The starting design was a 78-residue minibinder of three helices, set against a low molecular weight protein-tyrosine-phosphatase from an uncultured Campylobacter sp. All structures and binding effects described here were model predictions, and experiments might show otherwise.

Target sequence: MRLLFVCHGNICRSPMAQSVMQNLIDQSGLSARVSVDSAATHADEIGSSPYYETQRLLKEQKVPLVAHRAVQVTPADYERYDLILCMDDENMRSLGRIFRGKDMAKVKFLLEFEEGNFADCDTLN

Starting binder: LKKYSDEEFVEVLLRKAVILMNIINPKSLEKDKEYAKIIREILEEFSSEEVDEESKSIIERNFKYLEKLEKAIEELEQ

Modelled complex:
């Protein structure tokens, strides 16, 4: 099962979610069955490493950082992933444009699994 | 024997991911306690079946990690 976490820039929320989820997958013994990746709706941070504060917070909680550089979601990603998790309404609207004409049932808010506030990202939220 | 799907386990892991992200950058931990209880109920339901060996191992590891999350929530409240 292939998961994609999506946020605006792919430097804060989605890389954090990727590292958190990879840790949970590994601890559960599911790494042969479940995979996780992350990407951005926008191109402004392509090639960047996760934000320093994101890296620091993961280290503080002893969650291994997944080595990752920001990439942008492409239309082909619709077929590459079984479940796509986004962080806010802006992400959902952007994915609707990128995946135009596709069934959006596989695209869900991470908040559908719990409402949360991820306040330490460099977003306008 | 019952074999649980990847989707069923991924839902449990996504619920844990939300809790862990709140622990990493906390705003409020009160709801995390309630969500941990929900996860425990799901895992207990999974355990109540006669399950195959692989699913049993995954469930047991998920219980162990849930205990770590519950302890971390308690420590942050002090």
């Amino acid at each position: 099962m292939r998961l994609l976490f999506v946020c605006h820039g792919n430097i804060c929320r989605s890389p954090m979610a990727q590292s958190v989820m990879q840790n949970l997958i590994d601890q559960s013994g599911l790494s042969a069955r479940v995979s996780v990746d992350s990407a951005a709706t926008h191109a402004d941070e392509i090639g960047s490493s996760p934000y320093y504060e994101t890296q620091r917070l993961l280290k503080e909680q002893k969650v291994p950082l997944v080595a990752h550089r920001a990439v942008q979601v492409t239309p082909a990603d619709y077929e590459r992933y079984d479940l796509i998790l986004c962080m806010d309404d802006e992400n959902m609207r952007s994915l609707g444009r990128i995946f135009r004409g596709k069934d959006m049932a596989k695209v869900k808010f991470l908040l559908e699994f719990e409402e949360g506030n991820f306040a330490d990202c460099d977003t306008l939220n | 024997l019952k074999k649980y799907s990847d989707e069923e386990f991924v839902e449990v892991l996504l619920r844990k991911a939300v809790i862990l992200m709140n622990i990493i950058n906390p705003k409020s931990l009160e709801k995390d306690k309630e969500y941990a209880k929900i996860i425990r109920e799901i895992l207990e339901e999974f355990s109540s079946e006669e399950v195959d060996e692989e699913s049993k191992s995954i469930i047991e590891r998920n219980f162990k990690y849930l205990e770590k999350l519950e302890k971390a929530i308690e420590e942050l409240e002090q």

The binder's first helix lay along a largely hydrophobic surface. Its Val10, Leu13 and Leu14 covered a patch including target Leu3, Phe5, Met21 and Leu24, while its own Met21 rested on target Met16, Ala17, Val20 and Leu110. The third helix ran past target Gln27, Ser28 and Leu30, and binder Asp6 and Glu54 formed salt bridges with target Arg33.

Variant 1 was Ser5Thr/Asp6Ala/Lys16Arg. Loop residue Ser5 had grazed target Arg33, Asp6 had engaged target Met1 and Arg33, and Lys16 had leaned on target Leu24. The modelled interaction became much weaker. Arg16 gained a hydrogen bond to target Gln27, but Ala6 lost the salt bridge and most of its packing. That loss was a plausible cause, though it was not tested alone.

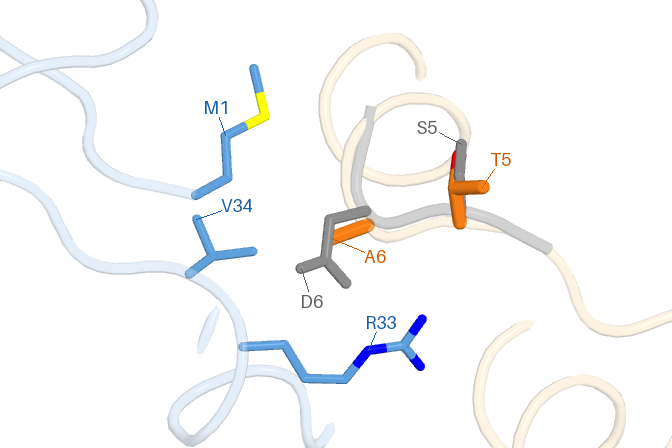
Asp6Ala and Ser5Thr near target Met1, Arg33 and Val34, with old side chains gray, new ones orange and target residues blue. Dashes in these pictures mark polar contacts in a single prediction; only those that persist from model to model count as bonds in the text.

Variant 2 made the single substitution Lys16Leu, where the first helix met target Leu24. It was predicted to bind better and became the current lead. Leu16 kept the same partner, although binder Tyr65 lost its hydrogen bond to target Asn23. A nonpolar side chain probably suited the target leucine better than a charged one.

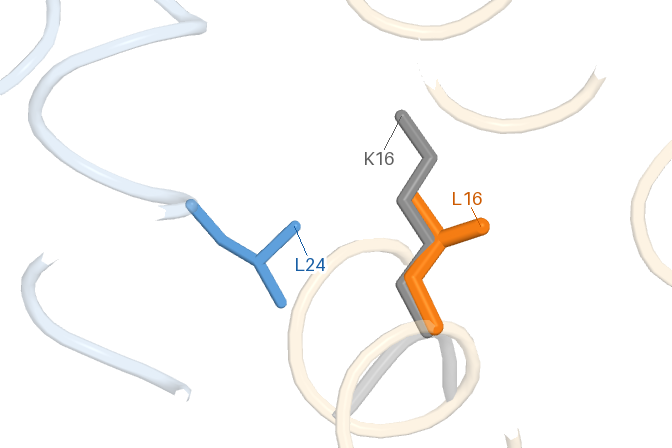
Lys16Leu beside target Leu24.

Variant 3 added Leu14Phe/Val18Thr/Leu20Gln along the first helix. Leu14 had contacted target Phe5, Met21, Leu85 and Phe113; Val18, target Leu110, Phe113 and Glu114; and Leu20, target Val20. The combination was computed to be favorable and was carried forward. Phe14 left target Phe113 but reached Leu3 and Leu83, Gln20 extended to target Val63, and Thr18 made only light contact. The backbone of binder Tyr4 also gained a hydrogen bond to target Arg33. No single substitution could be credited.

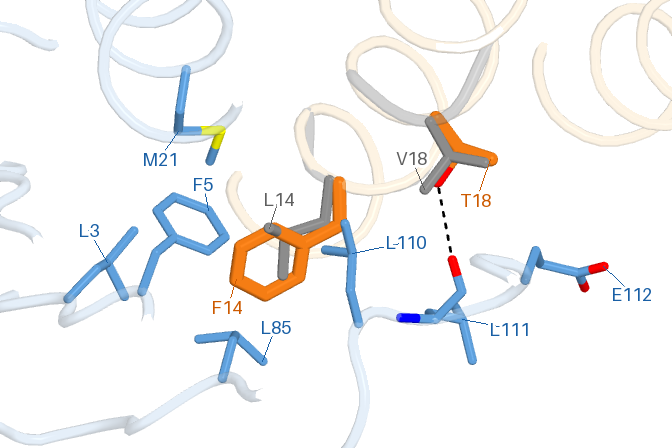
Leu14Phe and Val18Thr among target Leu3, Phe5, Met21, Leu85 and Leu110.

In variant 4, Phe9Leu/Leu13Gln/Arg15Glu/Asn25Asp, Phe9 had rested on target Leu30 and Leu13 on target Met21, Leu24 and Ile25. Arg15 had lacked a stable partner, and Asn25 had brushed target Asn117 and Asp120. The predicted effect was negative. Gln13 formed a hydrogen bond to target Ser28 but withdrew from Leu24 and Ile25, while the other new residues changed contacts little. The bond may not have repaid the cost of placing an amide in a hydrophobic patch.

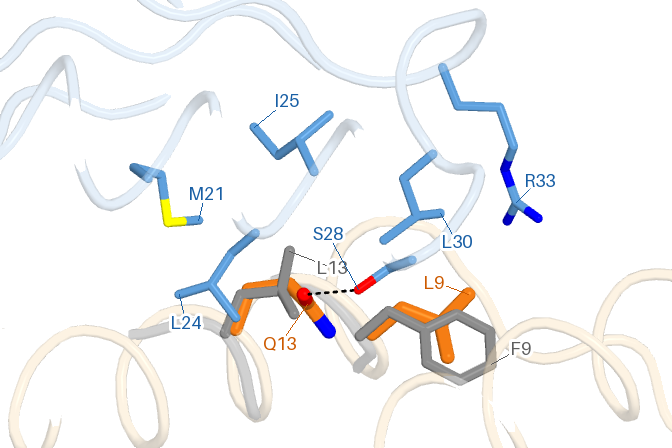
Leu13Gln and Phe9Leu with target Met21, Leu24, Ile25, Ser28 and Leu30.

Variant 5, Glu54Ala, replaced the third-helix glutamate paired with target Arg33. Predicted binding was essentially unchanged, and the current lead was retained. Ala54 made no lasting contact, so this salt bridge appeared dispensable, perhaps because binder Asp6 already paired with the same arginine.

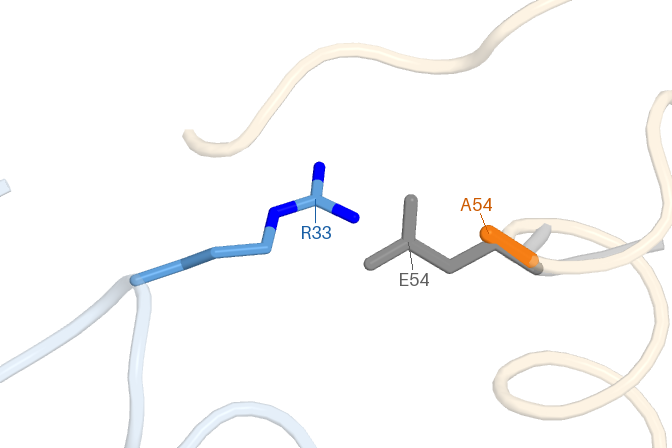
Glu54Ala near target Arg33.

Variant 6, Phe14Val, exchanged the ring lying against target Leu3, Phe5, Met21, Leu83 and Leu85. By the model, it was about as likely to bind as the current lead, which stayed in place. Val14 only skimmed the patch, while binder Thr18 picked up target Leu111. The contacts did not readily explain this tolerance, but the ring was apparently not essential.

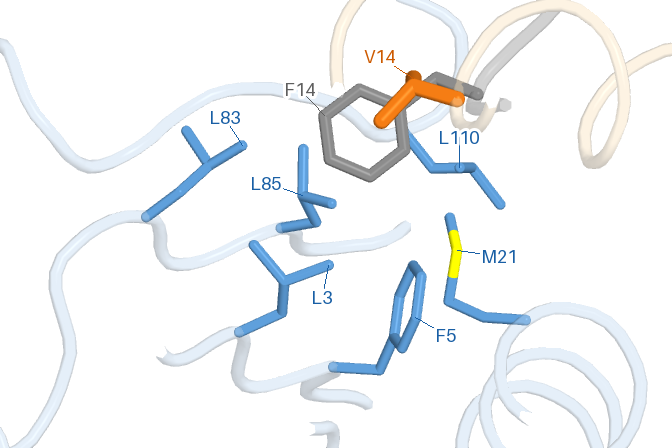
Phe14Val facing target Leu3, Phe5, Met21, Leu83 and Leu85.

Variant 7, Phe14Leu/Arg15Lys/Leu16Ala, altered the same ring, the unengaged Arg15 and the leucine on target Leu24. It was predicted to bind worse. Leu14 retained target Phe5, Met21 and Leu85, Lys15 remained free, and Ala16 still met target Leu24. Since position 14 had tolerated valine, the smaller nonpolar surface of Ala16 was the likelier cause.

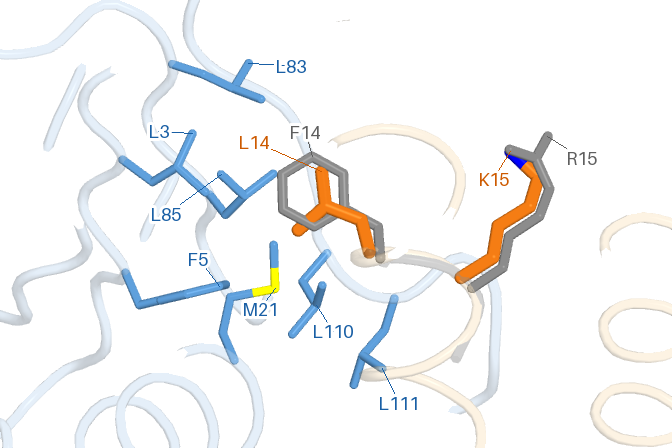
Phe14Leu and Arg15Lys with target Phe5, Met21, Leu85 and Leu111.

Variant 8 combined Tyr4Phe/Val10Ile/Leu16Trp/Ile24Leu. The Tyr4 backbone had bonded to target Arg33, and Val10 had nestled against target Met1, Leu3 and Val34. Leu16 had touched target Leu24, and loop residue Ile24 had met target Met16, Leu57 and Gln61. This set was computed to be strongly unfavorable. Each new residue kept its predecessor's partners, yet binder Gln20, Met21 and Arg61 lost contact with target Val63, Val20 and Gln27, respectively. Added bulk at position 10 or 16 may have disturbed the seating of the helices.

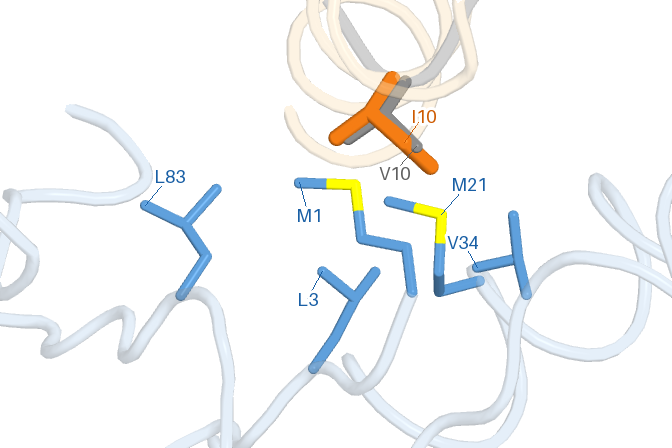
Val10Ile against target Met1, Leu3 and Val34.

Variant 9 combined Leu1Gln/Phe14Leu/Arg15Leu/Ile24Lys. Leu1 and Arg15 had no regular partners, Phe14 had occupied the patch around target Phe5, and Ile24 had lain on target Met16, Leu57 and Gln61. The modelled interaction grew stronger, making this the current lead. Gln1 stayed free, Leu14 held target Phe5, Met21 and Leu85, and Lys24 merely brushed target Glu60. Leu15, however, now reached target Leu111, and binder Met21 gained packing against target Leu110 and a backbone hydrogen bond to Asn117. Closer engagement of this target segment may have outweighed the lost Ile24 contacts, although the substitutions were not separated.

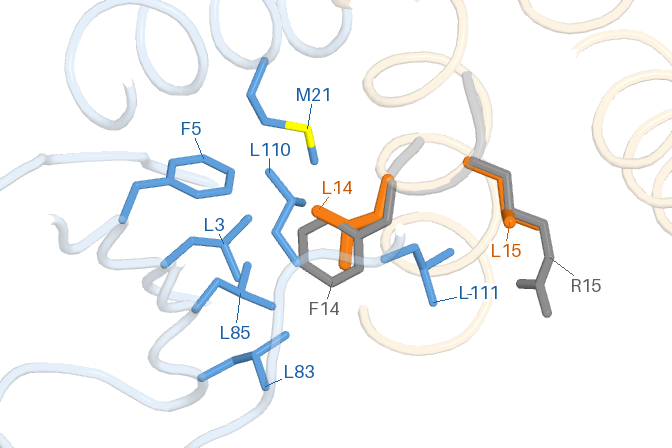
Phe14Leu and Arg15Leu with target Phe5, Met21, Leu85 and Leu111.

Variant 10 was Val10Pro/Asn22Val/Lys24Ala. Val10 had sat on target Met1, Leu3 and Val34, Asn22 had hydrogen-bonded to target Asn117 and the Glu114 backbone, and Lys24 had grazed target Glu60. The model found it far less likely to bind. It could not be placed reliably on the target, so new contacts were unknown. Proline, which lacks a backbone amide hydrogen, could have disrupted the first helix, and valine could not have reproduced the side-chain hydrogen bonds of Asn22.

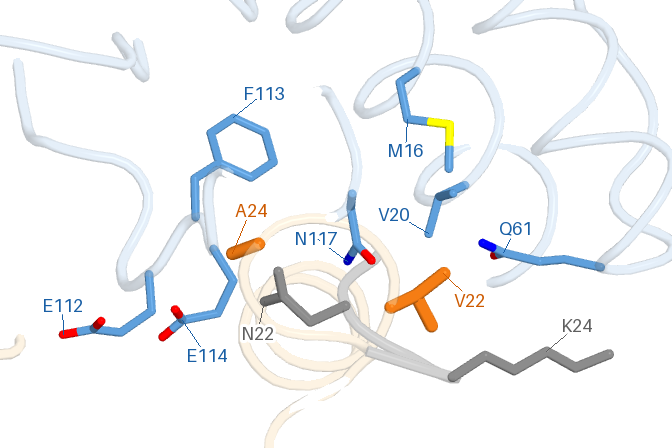
Asn22Val and Lys24Ala, laid onto the earlier design's pose, near target Met16, Gln61, Glu114 and Asn117.

In variant 11, Glu7Lys/Thr18Asn/Asn25Leu, Glu7 had touched target Met1, Thr18 target Glu112, and loop residue Asn25 target Gly116 and Asn117. The predicted effect was strongly negative. Lys7 kept its partner, Asn18 moved onto target Leu110 and Phe113, and Leu25 disengaged. Binder Tyr4, Asp6 and Leu13 also lost contacts. Possible causes included charge reversal near the region facing target Arg33, an amide against nonpolar residues, and leucine at a polar edge.

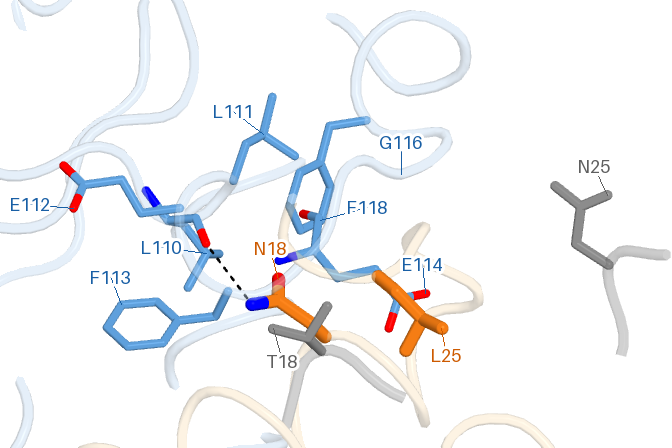
Thr18Asn and Asn25Leu alongside target Leu110, Glu112, Phe113 and Gly116.

Variant 12 introduced Glu7Asp/Gln20Leu/Met21Val/Asn25Leu, with Glu7 and Asn25 starting from those same contacts. Gln20 had lain against target Val20 and Val63 and hydrogen-bonded to Gln61, while binder Met21 had reached target Met16, Ala17, Val20, Leu110 and Phe113. Predicted binding was much worse. The binder shifted, leaving Leu20 on target Leu24 and the other new residues without stable partners. Short, branched valine probably could not fill the methionine's site, though the other substitutions may have contributed.

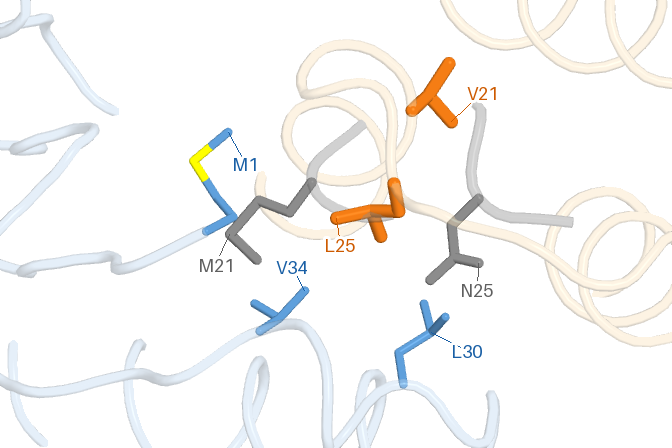
Met21Val and Asn25Leu, with the old binder laid onto the new pose and target Met1, Leu30 and Val34 drawn.

Variant 13, Leu13Tyr, changed only the first-helix residue surrounded by target Met21, Leu24, Ile25 and Leu30. The modelled interaction weakened. Tyr13 hydrogen-bonded to target Ser28 but left Leu24, and binder Asn62 lost its own bond to that serine. Hydrogen bonds from binder Tyr4 and Arg61 disappeared too. As with glutamine earlier, a polar group reaching the serine seemed a poor exchange for the fit of leucine.

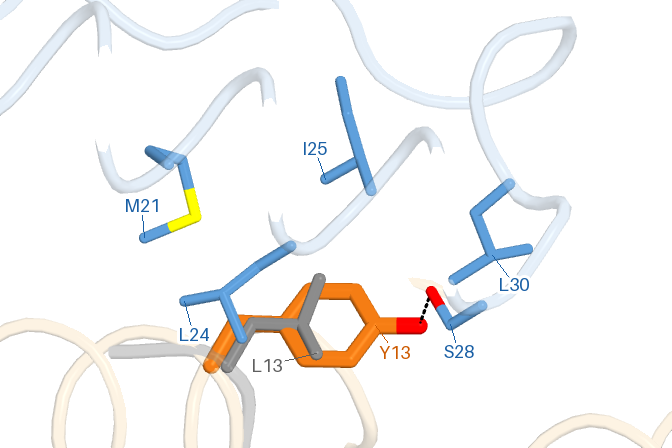
Leu13Tyr amid target Met21, Leu24, Ile25, Ser28 and Leu30.

Variant 14, Asn25Asp, placed a charge on the loop residue adjoining target Gly116 and Asn117. Its computed effect was roughly neutral, and it was not adopted. Asp25 lightly touched target Glu114, Gly116 and Asn117, and binder Asn22 lost its backbone bond to target Asn117. Tight contact at position 25 thus seemed unnecessary, suggesting that other substitutions had driven the decline in variant 4, albeit in a different background.

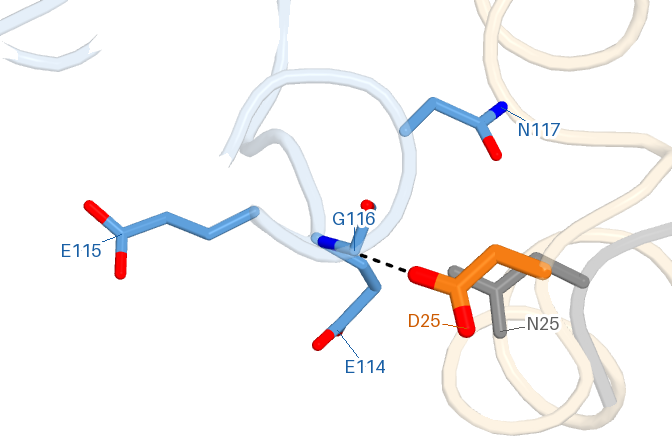
Asn25Asp next to target Glu114, Glu115, Gly116 and Asn117.

Variant 15 was Tyr4Asp/Leu13Met/Lys27Thr. Tyr4 had supplied the backbone bond to target Arg33, Leu13 had filled the site around target Ile25, and Lys27, in the second helix, had skimmed target Glu114. Together they were computed to be unfavorable. Met13 preserved the leucine's partners, but Asp4 and Thr27 had none, and binder Asp6 and Ile23 came away from target Met1 and Gln61, respectively. Loosening near the binder's amino terminus was one possible explanation.

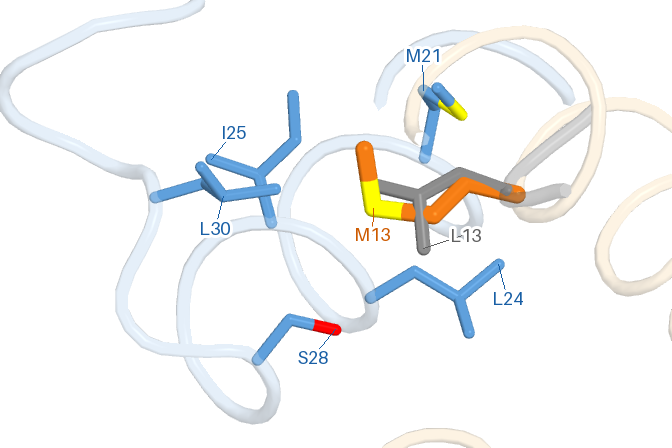
Leu13Met amid target Met21, Leu24, Ile25, Ser28 and Leu30.

Variant 16, Met21Trp/Ile58Tyr/Asn62Arg/Tyr65Phe, changed the methionine lying between target Met16 and Phe113 along with part of the third helix. There, Ile58 had touched target Leu30, Asn62 had bonded to target Ser28, and Tyr65 had covered target Leu24 and Gln27. It was predicted to bind far worse. Trp21 lost target Ala17, Val20 and Leu110, Arg62 lost the hydrogen bond, and Phe65 lost target Gln27, although Tyr58 added target Ser28. The rigid indole may have fitted poorly where flexible methionine had settled, but its share of the effect was not isolated.

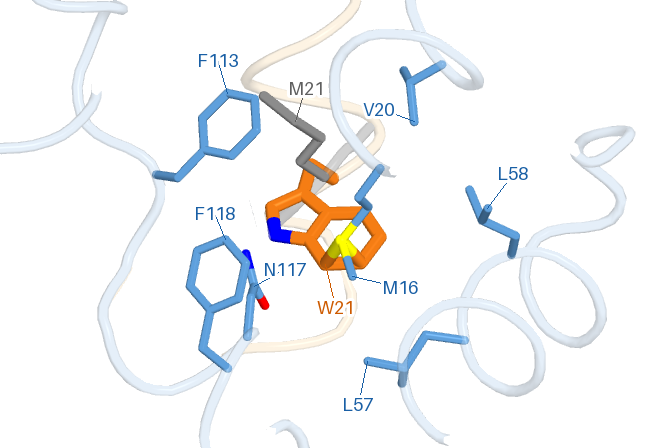
Met21Trp near target Met16, Val20, Phe113 and Asn117.

The best design overall was variant 9, which was predicted to bind far better than the start, with a confidently modelled interface. It carried Leu1Gln/Arg15Leu/Lys16Leu/Val18Thr/Leu20Gln/Ile24Lys, position 14 having returned to leucine.

Final binder: QKKYSDEEFVEVLLLLATIQMNIKNPKSLEKDKEYAKIIREILEEFSSEEVDEESKSIIERNFKYLEKLEKAIEELEQ

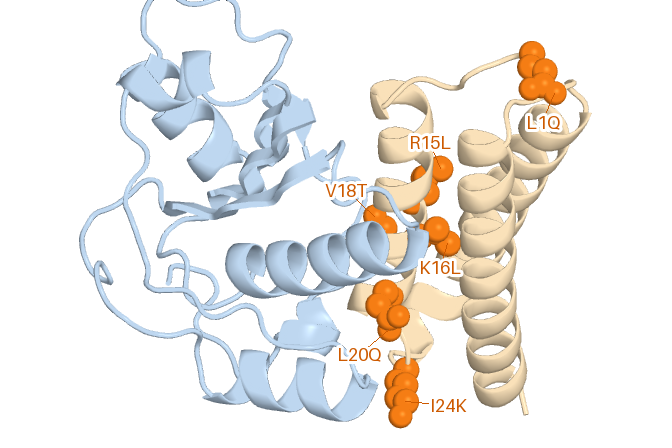
The final complex, with the target pale blue, the binder pale orange and side chains that differ from the start as orange spheres.

For this target, the predictions favored a first helix with medium-sized nonpolar side chains: Val10 on target Met1, Leu3 and Val34, Leu13 around target Ile25, Leu16 on target Leu24, and a flexible Met21 between target Met16 and Phe113. Single substitutions supported leucine at positions 13 and 16, whereas the other preferences, including Leu15 against target Leu111, rested on combined changes. Position 14 accepted nonpolar residues of several sizes.

Around this core, the favored design kept polar contacts from Asp6 and the Tyr4 backbone to target Arg33, Gln20 to target Gln61, Asn22 to target Glu114 and Asn117, and Asn62 to target Ser28. Binder Glu54 was dispensable, and Asn25 could become aspartate. The predictions disfavored variants with glutamine or tyrosine at binder position 13, proline at 10, markedly smaller or bulkier residues at 16 or 21, leucine at 25, or loss of Asp6.